Biochemist: The target is the sulfurtransferase complex subunit TusB from Alteromonas: MLINITQAKLDTRQKTLITAALLHNATTSIVFSGDGAYAHVVEQAFLAECVSKSNAESVLHVHVIKEDATARGVTLSQAVNPLDYQGFAALTSTFNQMVTF

The starting nanobody, numbered sequentially like the target, is: EVQLAESGGGLVEPGGSLRLSCAASGRTSSIIKTGWGRQAPGKQRELVATINSDGSIYYVDSVKGRFTISRDNAKNTVYLQMNSLKPEDTAVYYCNAYYLEKPWNTDVSWGQGTQVTVSS

Structure prediction before any mutation:
């Protein structure tokens, strides 16, 4: 399952949906795009928690769109995988389900 | 970046025992969970047993009371003791390890598998 986060912050409902995705999918990928570049910094505690929840049988991958971070003056965390727009397009083609916040 | 090598499979009579070993190498300090799956001919791979880094253990119902997973952290090795073996336990047994690539990124490695055959 691919989760595209375009908002600078996540609410409780969105966090619950991400947690459910981790429990029910073999692979969960999170991409922070647009204003979501801010969220990968703001939501660090939640992202760390997601690692513990991925231990069921789920693989977790976290990506940030480089161009969106640069445009916003956001420094990429060492904990994420940078993507360009072409890499994002390629990633979306590998999933059957995508949710955008 | 974590490599796994299974050993200990073989042919055994019903009611017999086998002990499987899974030696991990590479970035073993990043492992958060290790376990065993099995795949019988014509079936999907199923989870058999797992042990988390905090020591918590899971078994599928069909092996509870017969199989025991254990870990030797000094040797980076996980074991599966299989007792009271039944013909339906016949499968290729694979070990796996979930590990951190980066603080918010996990991945999984699988071994090549070891055959267990329970037959008279």
């Amino acid at each position: 399952m691919l989760i595209n986060i375009t908002q600078a912050k996540l609410d409780t409902r969105q966090k619950t949906l991400i947690t459910a995705a981790l429990l029910h999918n073999a692979t969960t990928s999170i991409v922070f795009s647009g204003d979501g570049a801010y969220a990968h910094v703001v939501e660090q505690a939640f992202l760390a928690e997601c690692v513990s929840k991925s231990n069921a049988e789920s693989v977790l991958h976290v990506h940030v769109i480089k161009e969106d971070a640069t445009a916003r003056g956001v420094t990429l965390s060492q904990a994420v995988n940078p993507l360009d727009y072409q890499g994002f397009a390629a990633l979306t083609s590998t999933f059957n389900q995508m949710v955008t916040f | 970046e974590v490599q796994l090598a299974e050993s200990g499979g073989g042919l055994v009579e019903p009611g017999g025992s086998l002990r499987l070993s899974c030696a991990a190498s590479g970035r073993t300090s990043s492992i958060i969970k290790t376990g065993w799956g099995r795949q019988a001919p014509g079936k999907q791979r199923e989870l058999v047993a797992t042990i988390n880094s905090d020591g918590s253990i899971y078994y599928v119902d069909s092996v509870k009371g017969r199989f025991t997973i254990s870990r030797d952290n000094a040797k980076n090795t996980v074991y599966l003791q299989m007792n009271s073996l039944k013909p339906e336990d016949t499968a290729v047994y694979y070990c796996n390890a979930y590990y951190l690539e980066k603080p918010w990124n996990t991945d999984v490695s699988w071994g090549q598998g070891t055959q267990v055959t329970v037959s008279s």

All structures and binding effects here are computed, not measured.

Is T106Y, in the binder's CDR3, a favourable change?

Structural biologist: No, it is predicted to be very unfavourable. T106 pairs its backbone with target L60 and also hydrogen-bonds to target H61. Tyrosine leaves no reliable binding arrangement, perhaps because its rigid ring crowds that pairing.

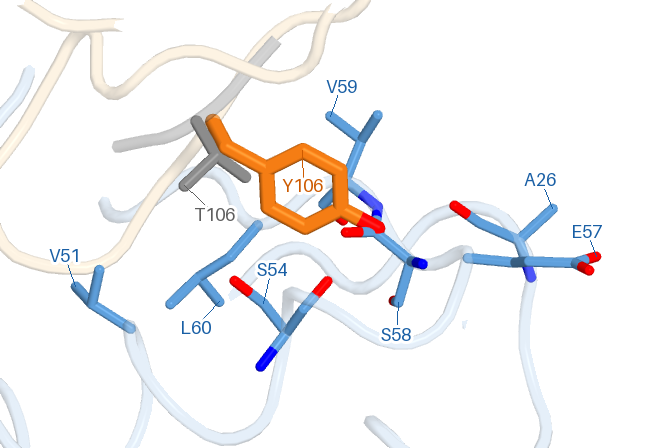
T106Y overlaid on the parent's pose near target V51 and L60, with the old side chain gray, the new orange and target residues blue. These views use one predicted model apiece and draw its polar contacts as dashes; the description keeps to bonds found in a majority of the models.

Biochemist: Would Y98K/T106D make binding worse or better?

Structural biologist: Worse, by prediction. Binder Y98 lies against target E57 and V59, while T106 holds target L60. With both charged, the complex becomes uncertain, and neither substitution can be blamed alone.

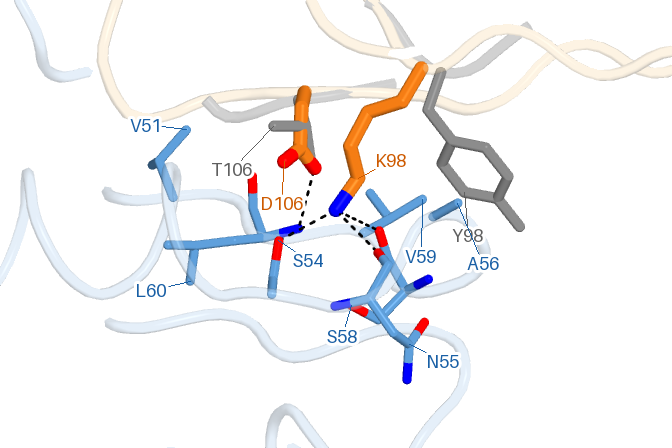
Y98K/T106D beside target A56, V59 and L60.

Biochemist: What happens to binding in the T106R variant?

Structural biologist: It is predicted to go up, making this the parent. Arginine keeps the pairing with target L60 and adds hydrogen bonds to target S58 and the V51 backbone. Its long, flexible chain probably reaches partners that threonine cannot.

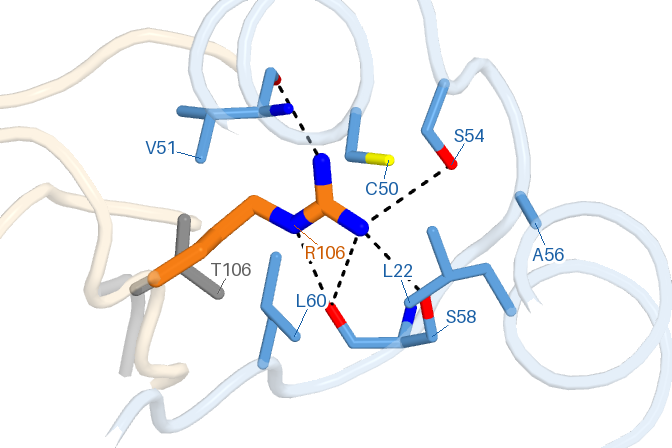
T106R among target V51, S58 and L60.

Biochemist: Would K102D compromise the binder's hold?

Structural biologist: Yes, severely, in the prediction. K102 rests on target A79 and hydrogen-bonds to the V80 backbone. The variant has no dependable placement, possibly because aspartate is short and cannot donate a side-chain hydrogen bond.

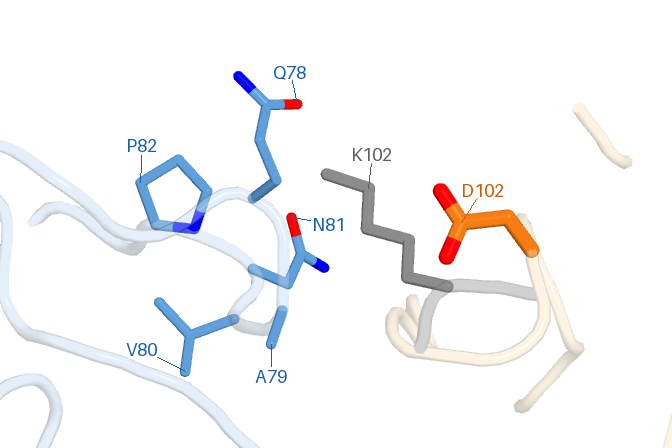
K102D near target A79 and V80.

Biochemist: Is I32H/N105D favourable?

Structural biologist: No, it is modelled as unfavourable. Binder residue 32, in CDR1, only grazes the target either way. D105 keeps target H61 and N81 but loses hydrogen bonds to the V62 and A79 backbones. Losing asparagine's amide donor may explain this, though the substitutions are not separated.

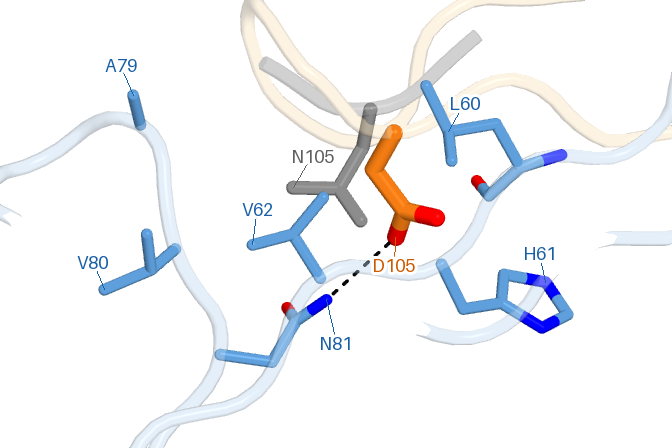
N105D beside target H61, V62, A79 and N81.

Biochemist: Would R106F bind worse or better?

Structural biologist: Far worse, by prediction, with no trustworthy pose. Phenylalanine cannot replace arginine's side-chain hydrogen bonds to target V51 and S58. Together with the tyrosine result, this suggests rings fit poorly here.

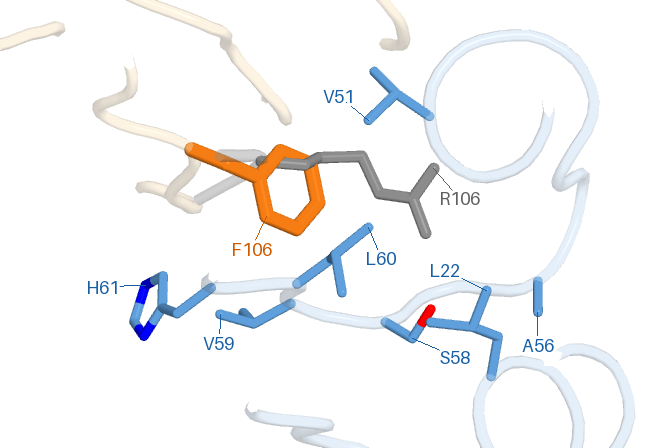
R106F overlaid on the parent's pose near target V51, S58 and L60.

Biochemist: What happens with R106N?

Structural biologist: Predicted binding goes down. Asparagine still bonds to the backbones of target S58 and L60, but no longer to V51, perhaps for lack of reach. Binder L100 also loses its packing against that valine.

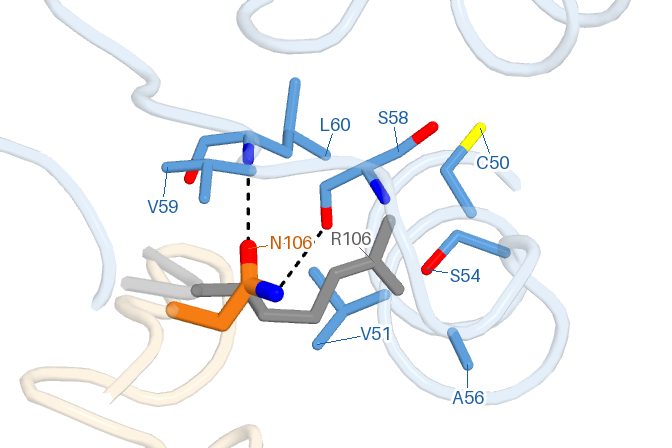
R106N among target V51, S58 and L60.

Biochemist: Would K33Y/W104L compromise the hold?

Structural biologist: Yes, a large loss is expected, and the pose becomes uncertain. Binder K33 only brushes the target in this parent, whereas W104 fills a largely hydrophobic pocket including target L47, V51, V62 and V80. Leucine may underfill it, though K33Y could contribute.

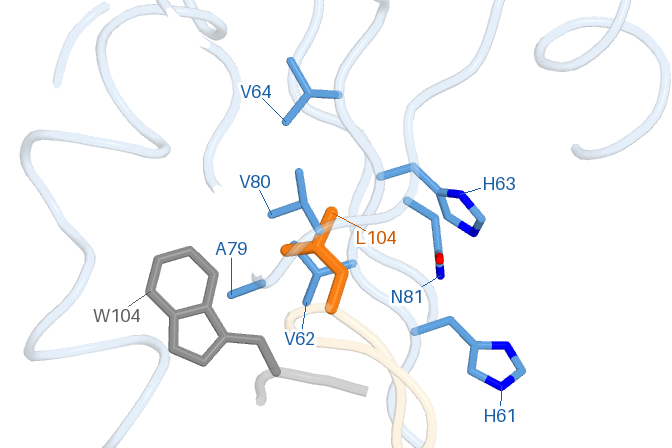
W104L overlaid on the parent's pose near target V62, A79 and V80.

Biochemist: Is L100F/W104F a favourable change?

Structural biologist: Yes, the prediction favours it, and it becomes the parent. Binder residue 100 touches target V51 either way. F104 keeps a ring in the pocket, giving up target V51, S77 and V80 while gaining A48 and a backbone pairing with A79. The smaller ring may let the loop settle differently, but the credit cannot be assigned to either substitution alone.

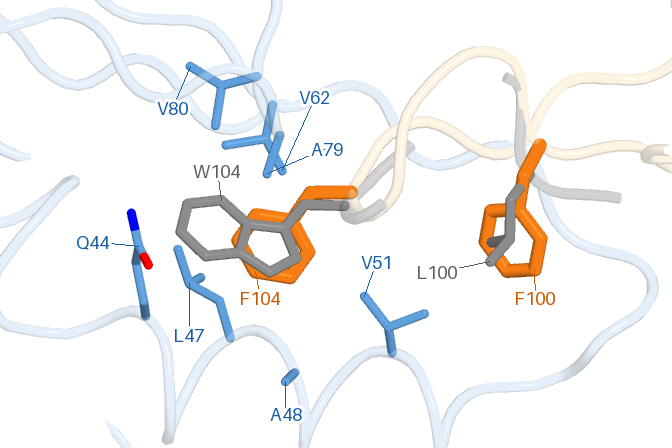
L100F/W104F with target L47, A48, V51 and A79.

Biochemist: Would Y98L/R106T make binding worse or better?

Structural biologist: Better, as modelled, and both carry forward. L98 trades target E57 and S58 for S54 and N55. T106 gives up several of arginine's hydrogen bonds but retains target S54 and L60 and adds a backbone bond to H61. Since arginine beats threonine alongside Y98, the preference at 106 may depend on its neighbours.

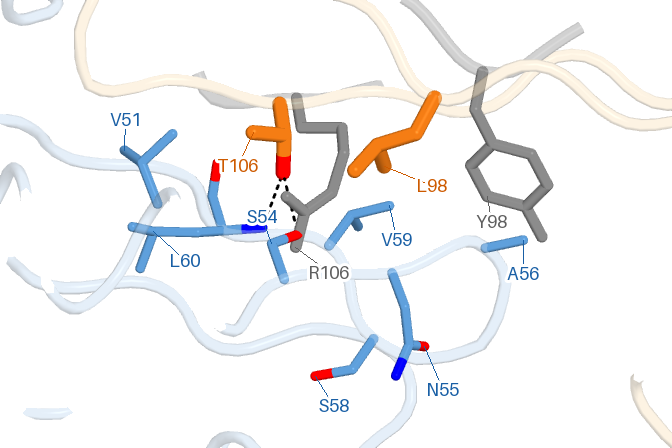
Y98L/R106T beside target S54, N55 and L60.

Biochemist: What happens in the I32L/L98E variant?

Structural biologist: Predicted binding drops sharply, with no convincing complex. Binder I32 hardly meets the target, while L98 sits against target S54 and N55. Partly burying a charge there is a plausible cost, though unproven.

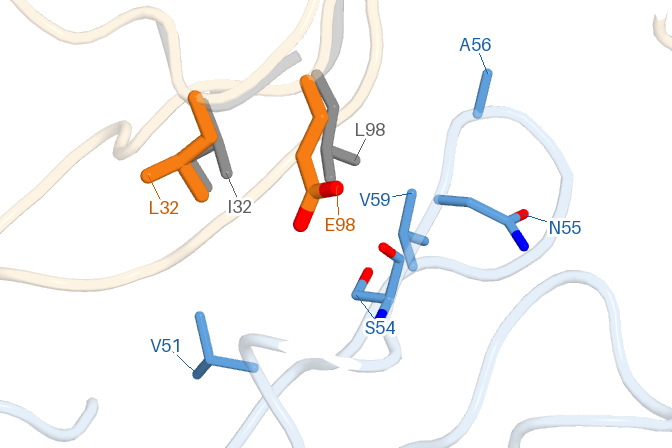
I32L/L98E overlaid on the parent's pose near target V51, S54 and N55.

Biochemist: Would K33Q/N105Y loosen the hold?

Structural biologist: Yes, greatly, by prediction. Q33 loses lysine's hydrogen bonds to the target backbone at S52 and S54. Y105 leans on target H61, H63 and N81 but forfeits asparagine's bonds to V62, A79 and N81. The extra packing apparently cannot compensate.

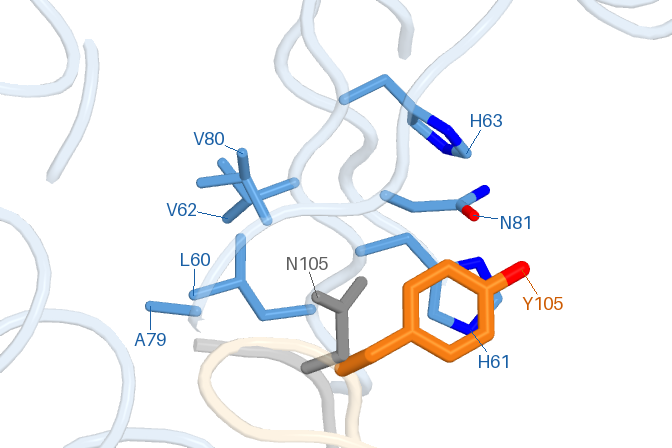
N105Y near target H61, H63 and N81.

Biochemist: Is K33T/V108L favourable?

Structural biologist: No, it is computed to be strongly unfavourable, and the binder docks differently. Its residue 33 leaves target S52 and S54 to skim R72 and G73, and its residue 108 leaves target A56 and V59 for K9 and Y38. The contacts do not reveal which substitution drives the move.

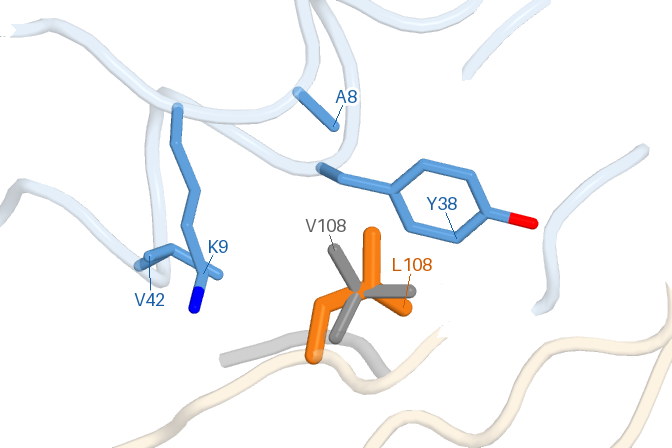
V108L near target K9 and Y38, with the parent overlaid on the new pose.

Biochemist: Would D107E/V108A bind worse or better?

Structural biologist: Better, in the prediction, so it is the new parent. E107 keeps the hydrogen bond to target H61 and adds packing against it. A108 keeps target A56 but releases V59. The binder's framework also gains contacts: R45 forms a salt bridge with target E57, and W110 bonds to the backbone of target A56. A longer acid and a smaller neighbour may together allow closer seating.

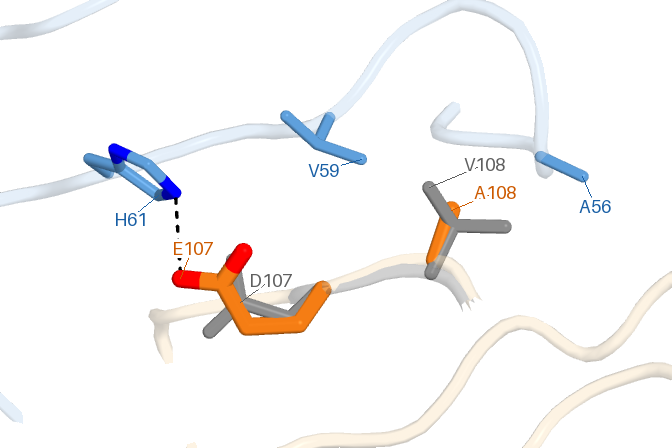
D107E/V108A beside target A56, V59 and H61.

Biochemist: What happens with K102Y?

Structural biologist: Predicted binding stays about level, so the parent keeps lysine. Tyrosine loses the hydrogen bond to target V80 but extends its packing to N81 and P82, while binder N105 loses its bond to target N81. The gains and losses seem to cancel.

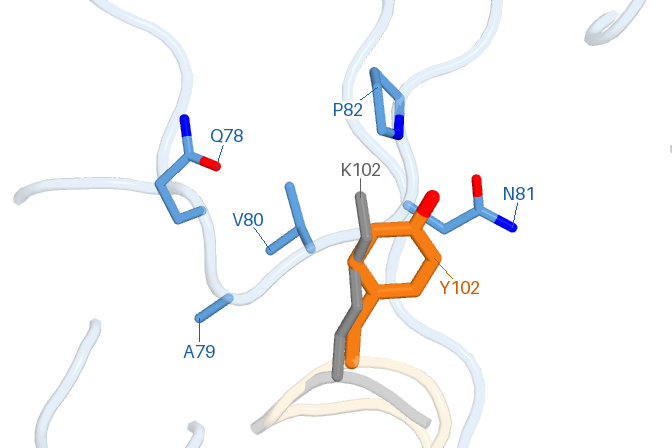
K102Y along target A79, V80, N81 and P82.

Biochemist: Would F100L compromise the hold?

Structural biologist: Unlikely; the modelled hold tightens, and leucine is kept. F100 has no consistent target contact in this parent, and L100 only grazes target V51, so the contacts do not explain the gain.

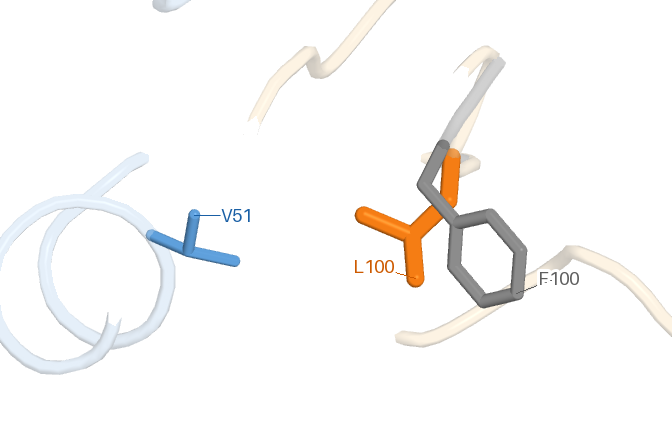
F100L near target V51.

Biochemist: Is F104V/N105L a favourable change?

Structural biologist: No, it is predicted to be far weaker. V104 stays in the pocket but loses target Q44 and A48. L105 still touches target H61 but lacks the amide that bonds to the V62 backbone. Either loss could matter.

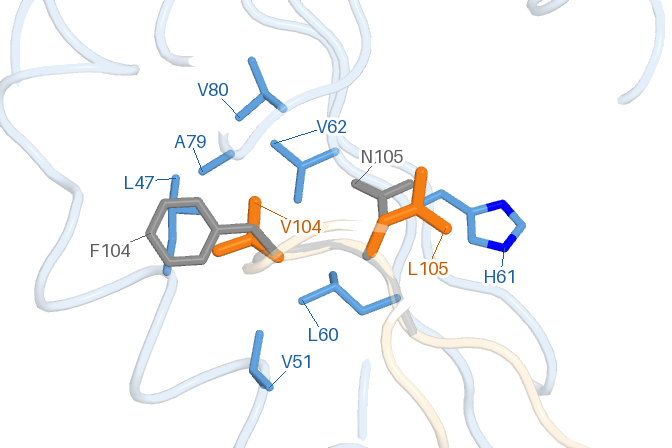
F104V/N105L among target L47, H61, V62 and A79.

Biochemist: Which design is best overall?

Structural biologist: The parent left after F100L, which differs from the start by Y98L/W104F/D107E/V108A. It has a confidently modelled interface and is predicted to bind far better than the starting nanobody. Its sequence is: EVQLAESGGGLVEPGGSLRLSCAASGRTSSIIKTGWGRQAPGKQRELVATINSDGSIYYVDSVKGRFTISRDNAKNTVYLQMNSLKPEDTAVYYCNALYLEKPFNTEASWGQGTQVTVSS

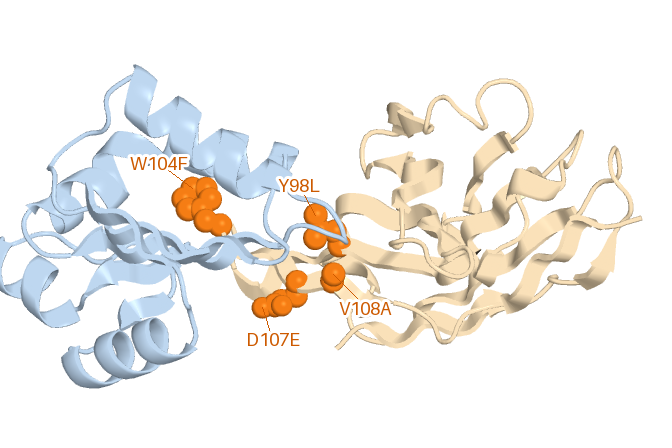
The whole final complex, with the target pale blue, the binder pale orange and side chains that differ from the start as orange spheres.

Biochemist: What does this target want from a binder?

Structural biologist: The predictions favour a CDR3 that fills the hydrophobic pocket and hydrogen-bonds to the target's exposed backbone. That means an aromatic at binder position 104, phenylalanine in the best design, asparagine at 105, and threonine or arginine at 106, depending on context, paired with target L60.

Around that core, they favour leucines at binder positions 98 and 100, lysine or tyrosine at 102, and E107 together with A108. Binder K33 adds bonds to the target backbone, and framework R45 meets target E57.

They disfavour aromatics at binder position 106 and aspartate at 102. On the less direct evidence of paired substitutions, they also argue against a charge at 98, smaller aliphatic side chains at 104, leucine at 108, and replacing K33 or N105.